User: This nanobody is designed against a ribosomal subunit interface protein from Betaproteobacteria.

The target: MKIDIRSQGITVSDDLREHIERCVNFGLDWAEHDVDRIVVSLSDINGPRGGNDKRCHLRIPLSRMRDVVIEEVACDLQAAIAHAVDRAAGSLERSLSRQREFGPTPVFSAEE

The starting nanobody: EVQLVESGGGLVQAGGSLRLSCVASGIDLSRYSNAWYRQPPGNERDWVATIGRGYISYADSVKGRFTVSRDNAKNTLYLQMNSLEPEDTATYYCWDAYKDIWGQGTLVTVSS

Co-folded model of the target and the binder:
Amino acid sequence: MKIDIRSQGITVSDDLREHIERCVNFGLDWAEHDVDRIVVSLSDINGPRGGNDKRCHLRIPLSRMRDVVIEEVACDLQAAIAHAVDRAAGSLERSLSRQREFGPTPVFSAEE
Amino acid sequence: EVQLVESGGGLVQAGGSLRLSCVASGIDLSRYSNAWYRQPPGNERDWVATIGRGYISYADSVKGRFTVSRDNAKNTLYLQMNSLEPEDTATYYCWDAYKDIWGQGTLVTVSS
């Protein structure tokens, strides 16, 4: 699967990029056949203030069901990423389990 | 210092059982996703099972035979392996999403 990393107010060094990619890949490796791309957006919402100021927005585009969208805020970036991955994995597991029981939700149907 | 230590590996006959343990120090396993991976001789590391907050997922090859669990009081991740097959022979590793770290691995050998 491909990982698209975006940031605002945070410098993403090569080492940080590799860490994010490993965390996401190993956390979601179990779903590699169902997920083509993951978008990770990082920001520092409080600047120098500190505290719970690191934001991770994780979106998993899916072709046959609603995208998984998770937003976590934590005191450090590793925690925000790890929490986002944990919640995304749980949401994705539930969605894929539903798909196996009932089949894919039609995405071309016009319904509300 | 953050550390994961696997144990419980060994030689077992096909059809037998083993329970692997992964003891963590310096991090709280209960807050994040944890996983078991295995690396068969001469092959890449393969996903086995993942446990997070409110979900558990298994590779198809181990469903019904393996059970992952956590003991939060002991900060320990477990893998109960039943009905072992020679194809389960591998070095088994535990992984934590927060620090993106692995243990040293524990070798499981299943003889026919």

How does it sit?

Reply: All structures and effects on binding here are computed, not measured. Numbering runs sequentially along each chain rather than by an antibody scheme.

The binder lies across two target helices. Along one, its Tyr37, Trp95 and Trp102 surround the target's Phe26, and its Asp100 forms a salt bridge with Arg22. In the adjoining target loop, Asp29 hydrogen-bonds to binder Tyr37, and Trp30 meets binder Trp47. Binder Tyr32, Tyr55 and Tyr98 rest along the other helix, where the target's Asp86 takes hydrogen bonds from Ser33 and the backbone of Arg53. This design is the first reference, and any variant that improves on the reference replaces it.

User: With Ser33→Thr, would the binder hold the target more firmly?

Reply: No, far less firmly, by prediction. Ser33 in CDR1 hydrogen-bonds to the target's Asp86, and the variant has no reliable placement. Threonine keeps the hydroxyl, so its extra methyl may be hard to accommodate.

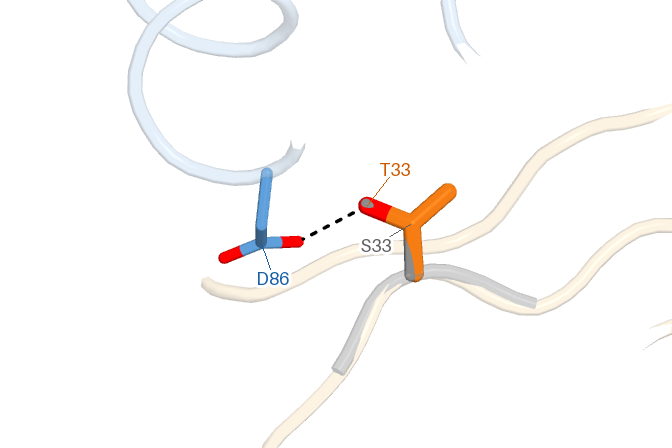
Ser33→Thr beside target Asp86, with the old side chain gray, the new one orange and target residues blue. Here and below, any dashes link polar atoms that lie close in one sampled model; the discussion ignores those that don't recur across predictions.

User: What happens to binding in the Tyr55→Gln variant?

Reply: It is predicted to fall sharply. Tyr55 in CDR2 covers the target's Asp86, Ala89 and Gly90, and no dependable complex emerges with glutamine. Those last two residues leave a flat patch of helix that plausibly suits a ring.

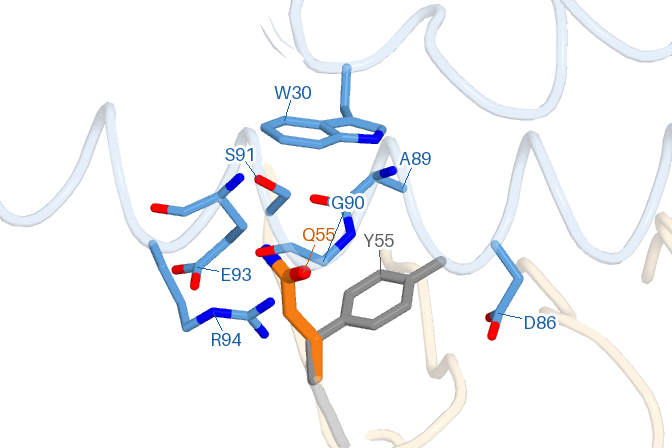
Tyr55→Gln laid onto the earlier pose, near target Asp86, Ala89 and Gly90.

User: Does Ser57→Trp help or hurt?

Reply: It hurts badly in the prediction. Ser57 in CDR2 only grazes the target's Trp30 and Glu93. Tryptophan leaves the binding mode uncertain, perhaps because its rigid double ring is too bulky for that gap.

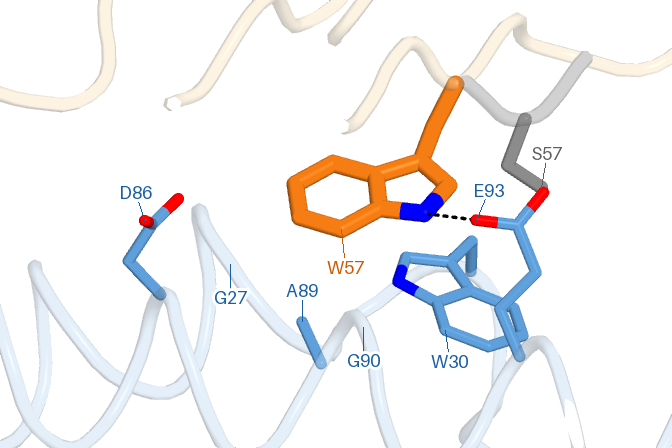
Ser57→Trp near target Trp30 and Glu93.

User: Would Arg53→Thr compromise the hold?

Reply: Unlikely; the modelled hold tightens. This CDR2 position keeps its backbone hydrogen bond and close contact with the target's Asp86, and threonine adds a second hydrogen bond to it. A short hydroxyl side chain seems well suited to that carboxylate. The Thr53 variant becomes the reference.

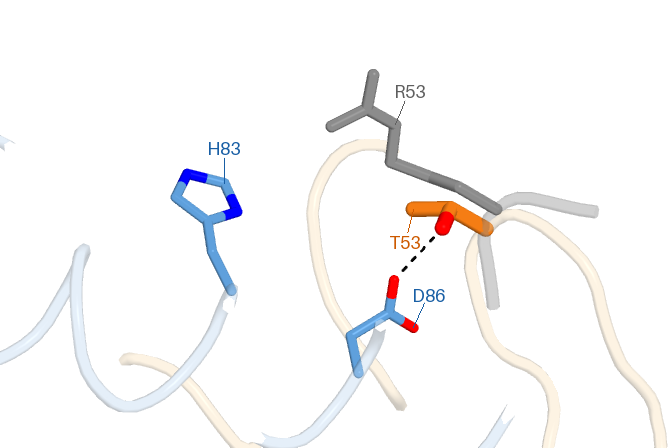
Arg53→Thr beside target His83 and Asp86.

User: Had Thr53→His followed, would the grip be firmer?

Reply: No, it is predicted to be weaker. Histidine retains both hydrogen bonds and the contact with the target's Asp86, so the contacts don't explain the drop. Thr53 stays.

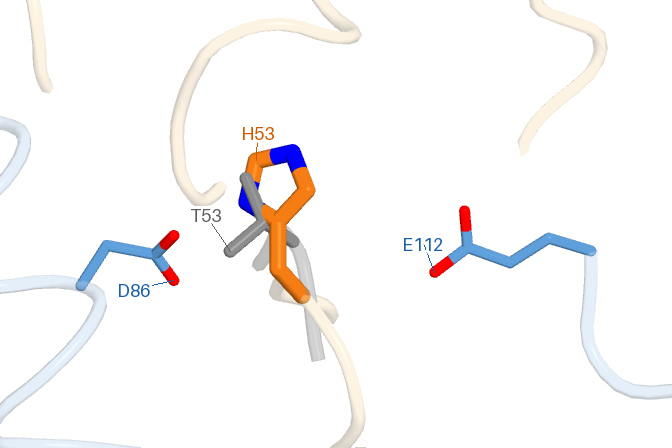
Thr53→His with target Asp86 and Glu112.

User: What does Ser57→Met do to binding?

Reply: Predicted binding stays about where it is. In this reference, Ser57 rests against the target's Trp30. Methionine does too and also reaches the target's Glu93, but binder Tyr55 loses its own contact with that glutamate. The exchange may cancel out, and the reference is unchanged.

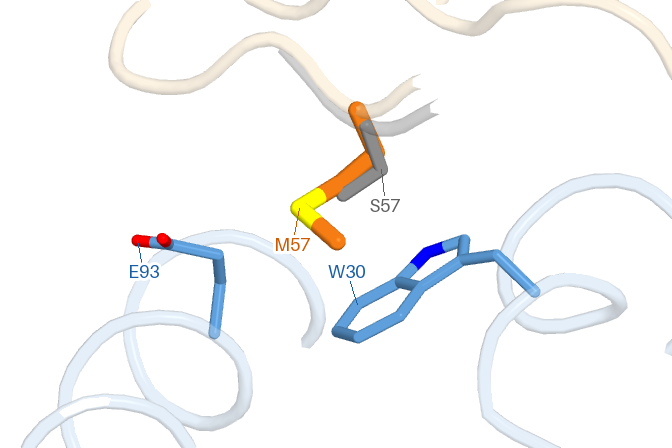
Ser57→Met near target Trp30 and Glu93.

User: Does Ser57→Asn help or hurt?

Reply: It helps, according to the prediction. Asparagine touches the target's Trp30 just as serine does, while over in CDR3, Lys99 gains a hydrogen bond to the target's Gln78. A subtle shift in seating could be responsible. The reference now carries Thr53 and Asn57.

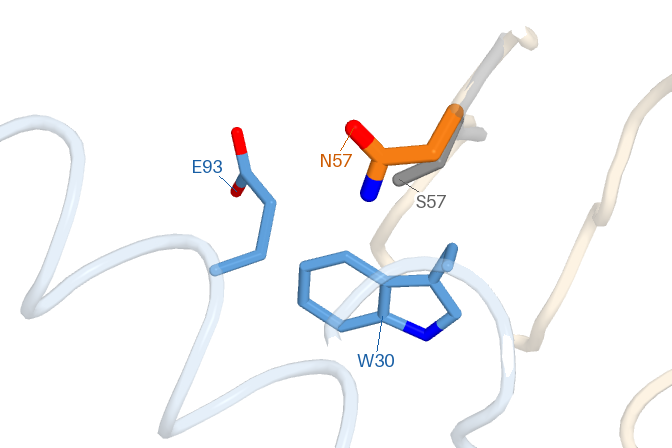
Ser57→Asn near target Trp30 and Glu93.

User: Is Asp100→Glu likely to compromise the hold?

Reply: Yes, the predicted loss is large. Asp100 in CDR3 touches the target's His19 and Arg22, forming a salt bridge with the latter. The longer glutamate keeps the bridge but loses His19. That alone hardly explains so steep a fall, though it suggests that charge is not enough.

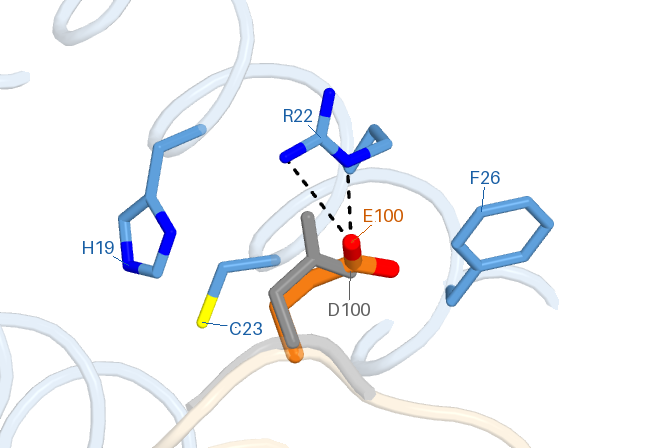
Asp100→Glu among target His19, Arg22, Cys23 and Phe26.

User: With Tyr32→Leu, Trp95→Tyr, Tyr98→His and Asp100→Ala together, would the binder hold on better?

Reply: No, the expected hold is much weaker, with no trustworthy docking. In the reference, Tyr32 meets the target's Ala82 and His83, and Trp95 covers its Cys23, Phe26 and Gly27. Tyr98 hydrogen-bonds to the target's Asp76 and lies against Gln78 and Ala79. Three aromatic side chains shrink and the salt bridge's acid disappears, so no single mutation can be blamed.

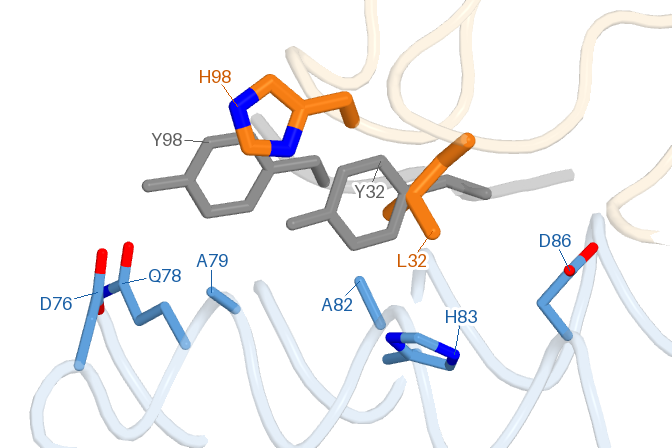
Tyr98→His and Tyr32→Leu near target Asp76, Gln78, Ala79, Ala82 and His83.

User: What happens with Thr53→Arg, Ala97→Ser, Lys99→Gly and Asp100→Glu combined?

Reply: Predicted binding drops steeply, and the arrangement becomes uncertain. The mutations remove the side chains of Thr53 and Lys99, which hydrogen-bond to the target's Asp86 and Gln78, and lengthen the acid facing its Arg22. Ala97 in CDR3 only skims the target's Cys23 and Ala82. The separate effects can't be untangled.

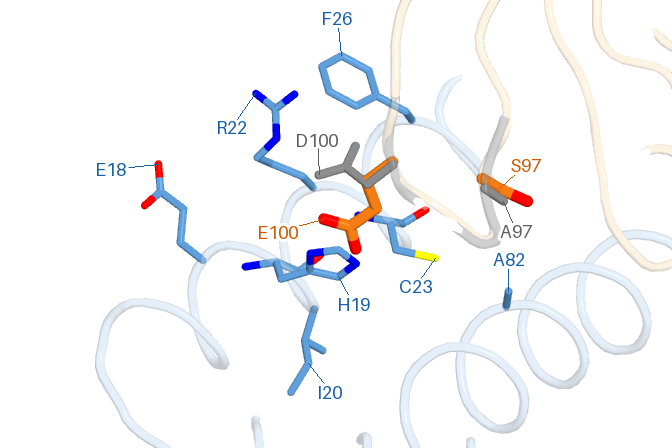
Asp100→Glu and Ala97→Ser laid onto the earlier pose, near target His19, Arg22, Cys23 and Ala82.

User: Does Thr53→Tyr help or hurt?

Reply: It is predicted to hurt greatly. Threonine makes two hydrogen bonds to the target's Asp86, whereas tyrosine yields no convincing complex. Together with histidine, this suggests that rings fit poorly here, although long, flexible arginine can be accommodated.

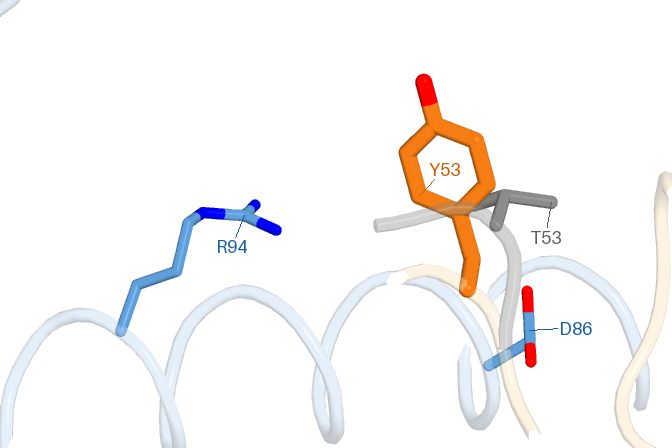
Thr53→Tyr with target Asp86 and Arg94.

User: Would Tyr32→Asp, Tyr55→Arg, Tyr98→His and Asp100→Glu together compromise the hold?

Reply: Yes, severely, in the prediction, and the binder finds no clear position. All three tyrosines lying along the target helix from Gln78 to Glu93 become charged or smaller polar residues. Losing those broad surfaces is a plausible cause, but Glu100 is also costly by itself in this reference.

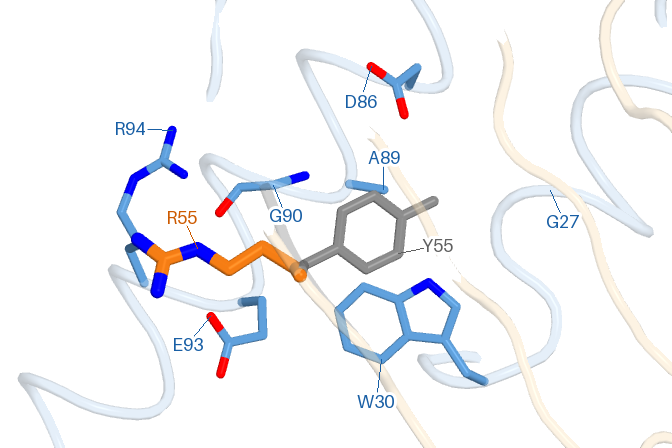
Tyr55→Arg laid onto the earlier pose, near target Asp86, Ala89, Gly90 and Glu93.

User: Had Thr53→Arg, Gly54→Leu, Ala97→Ser and Asp100→Glu been combined, would the hold be firmer?

Reply: Yes, it is predicted to be firmer. Arg53 gives up threonine's extra hydrogen bond to the target's Asp86 but keeps the backbone one. Glu100 retains the salt bridge to the target's Arg22 and trades its His19 for Cys23. Like their predecessors, Leu54 in CDR2 just brushes the target's Arg94, and Ser97 its Cys23 and Ala82.

These contacts don't explain the gain. The earlier variant sharing three of these mutations differs both in lacking Leu54 and in losing Lys99, so neither difference is isolated. Glu100's effect apparently depends on its surroundings. All four mutations join Asn57 in the new reference.

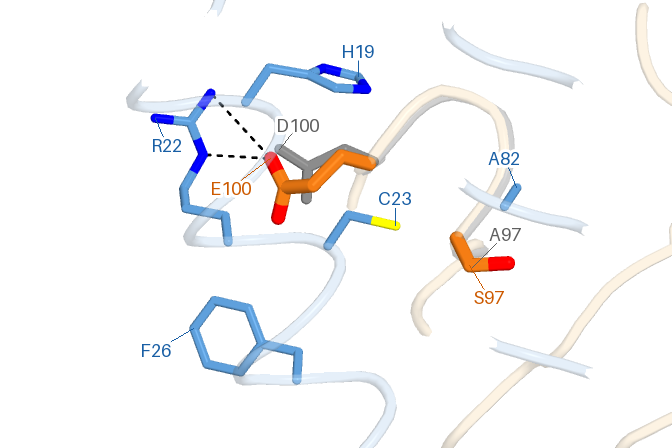
Asp100→Glu and Ala97→Ser among target His19, Arg22, Cys23, Phe26 and Ala82.

User: What happens to binding with Arg31→Asn, Tyr32→Phe, Tyr55→Arg and Glu100→Asp?

Reply: It is expected to fall a long way, with no reliable pose. Arg31 in CDR1 has only glancing contact with the target's His83, Tyr32 loses just its hydroxyl, and the acid facing the target's Arg22 shortens. Removing Tyr55's ring from the flat helix patch is a reasonable suspect, given the glutamine result, but this variant can't establish that.

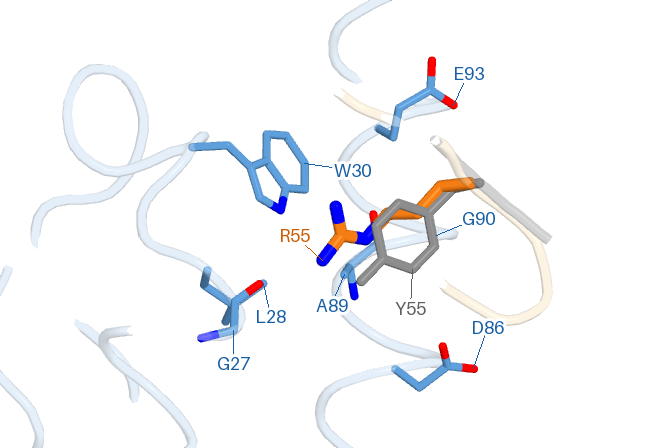
Tyr55→Arg laid onto the earlier pose, near target Trp30, Asp86, Ala89 and Gly90.

User: Does Ser97→Asp help or hurt?

Reply: It hurts considerably in the prediction. Ser97 sits lightly between the target's Cys23 and Ala82, and aspartate gives no credible docking. Alanine and serine both fit, so this largely nonpolar spot probably disfavors a bigger, charged group.

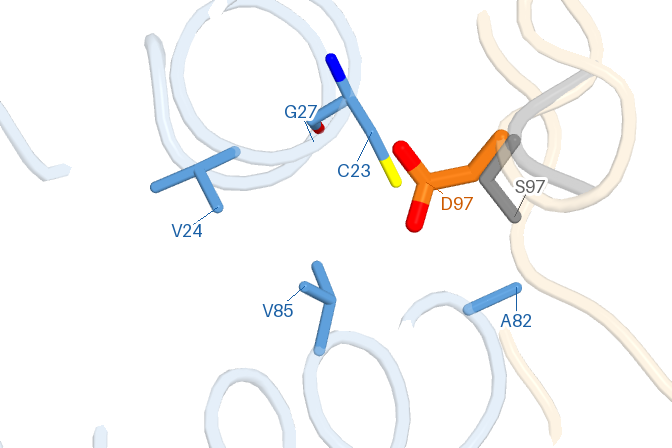
Ser97→Asp laid onto the earlier pose, near target Cys23, Val24, Ala82 and Val85.

User: Would Tyr32→Val compromise the hold?

Reply: Yes, the modelled hold weakens drastically. Tyr32 leans on the target's Ala82 and His83, and the valine variant can't be placed with confidence. Valine is hydrophobic but short and branched, so it probably can't cover the same surface.

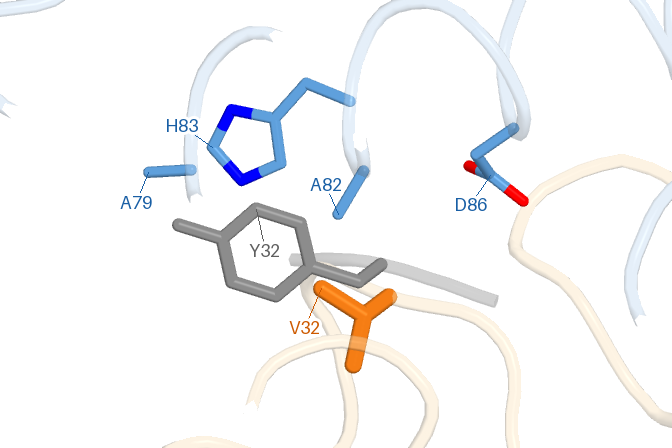
Tyr32→Val near target Ala79, Ala82, His83 and Asp86.

User: With Tyr32→Ser instead, would the binder hold more firmly?

Reply: No, far less firmly, again by prediction and without a settled pose. Serine offers a hydroxyl but little surface for the target's Ala82 and His83. With valine, it suggests that tyrosine's size and shape matter here.

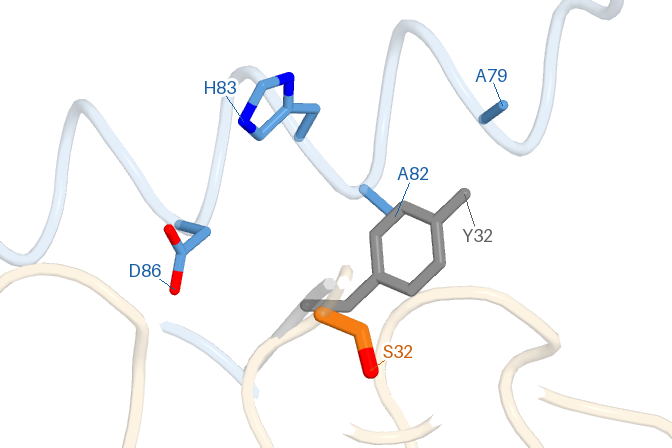
Tyr32→Ser laid onto the earlier pose, near target Ala82 and His83.

User: What happens to binding in the Arg53→Pro variant?

Reply: The prediction is a steep decline, with no well-defined complex. Arginine, threonine and histidine all make a backbone hydrogen bond to the target's Asp86. Proline has no backbone NH to donate and may also distort the loop.

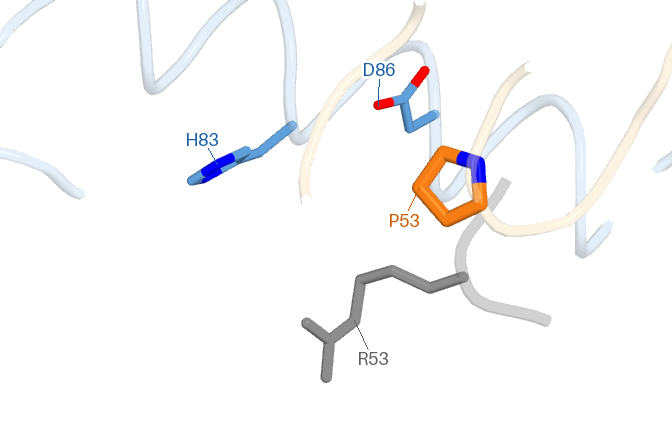
Arg53→Pro beside target His83 and Asp86.

User: Does Tyr55→Trp help or hurt?

Reply: It is predicted to hurt heavily. Tyrosine lies over the target's Asp86, Ala89 and Gly90, while tryptophan leaves the placement in doubt. Being aromatic seems insufficient, and the larger ring system may not fit.

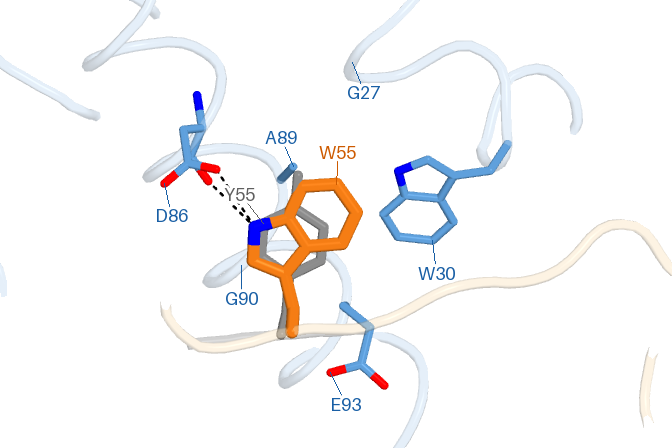
Tyr55→Trp near target Trp30, Asp86, Ala89 and Gly90.

User: Which design comes out best overall?

Reply: The current reference: EVQLVESGGGLVQAGGSLRLSCVASGIDLSRYSNAWYRQPPGNERDWVATIGRLYINYADSVKGRFTVSRDNAKNTLYLQMNSLEPEDTATYYCWDSYKEIWGQGTLVTVSS

It differs from the start by Gly54→Leu, Ser57→Asn, Ala97→Ser and Asp100→Glu, with position 53 back at arginine. Its predicted binding is far better than the starting design's, and its interface is modelled with confidence.

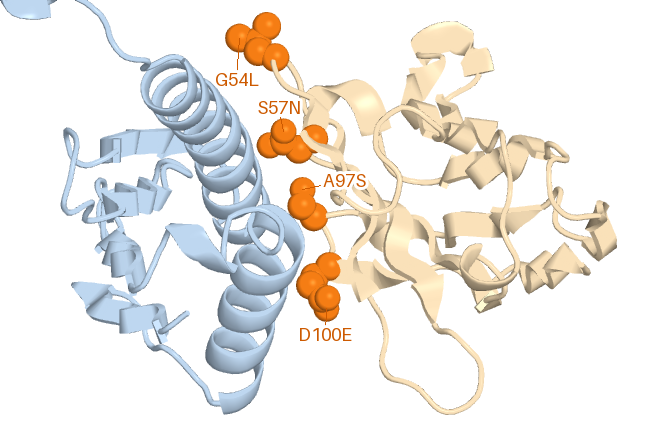
The whole final complex, with the target pale blue, the binder pale orange and side chains that differ from the start as orange spheres.

User: So what does this target want from a binder?

Reply: The predictions favor aromatic cover on both helices. That means tyrosine at binder position 32, against the target's Ala82 and His83, and at 55, over its Ala89 and Gly90. Binder Tyr37, Trp95 and Trp102 around Phe26, Trp47 against Trp30, and Tyr98 beside Asp76 also persist, though none is tested alone.

Among polar contacts, the predictions favor Ser33 and a backbone NH at 53 for the target's Asp86, with threonine or arginine at 53 depending on context. They favor Asn57 beside the target's Trp30, Lys99 reaching its Gln78, and an acid at 100 facing its Arg22. Glutamate there comes out ahead only in the combination of Arg53, Leu54 and Ser97 with Lys99 retained.

They disfavor replacing Tyr32 or Tyr55, adding a methyl at 33, placing a ring or proline at 53, putting tryptophan at 57, and introducing aspartate at 97, where small, neutral side chains fit.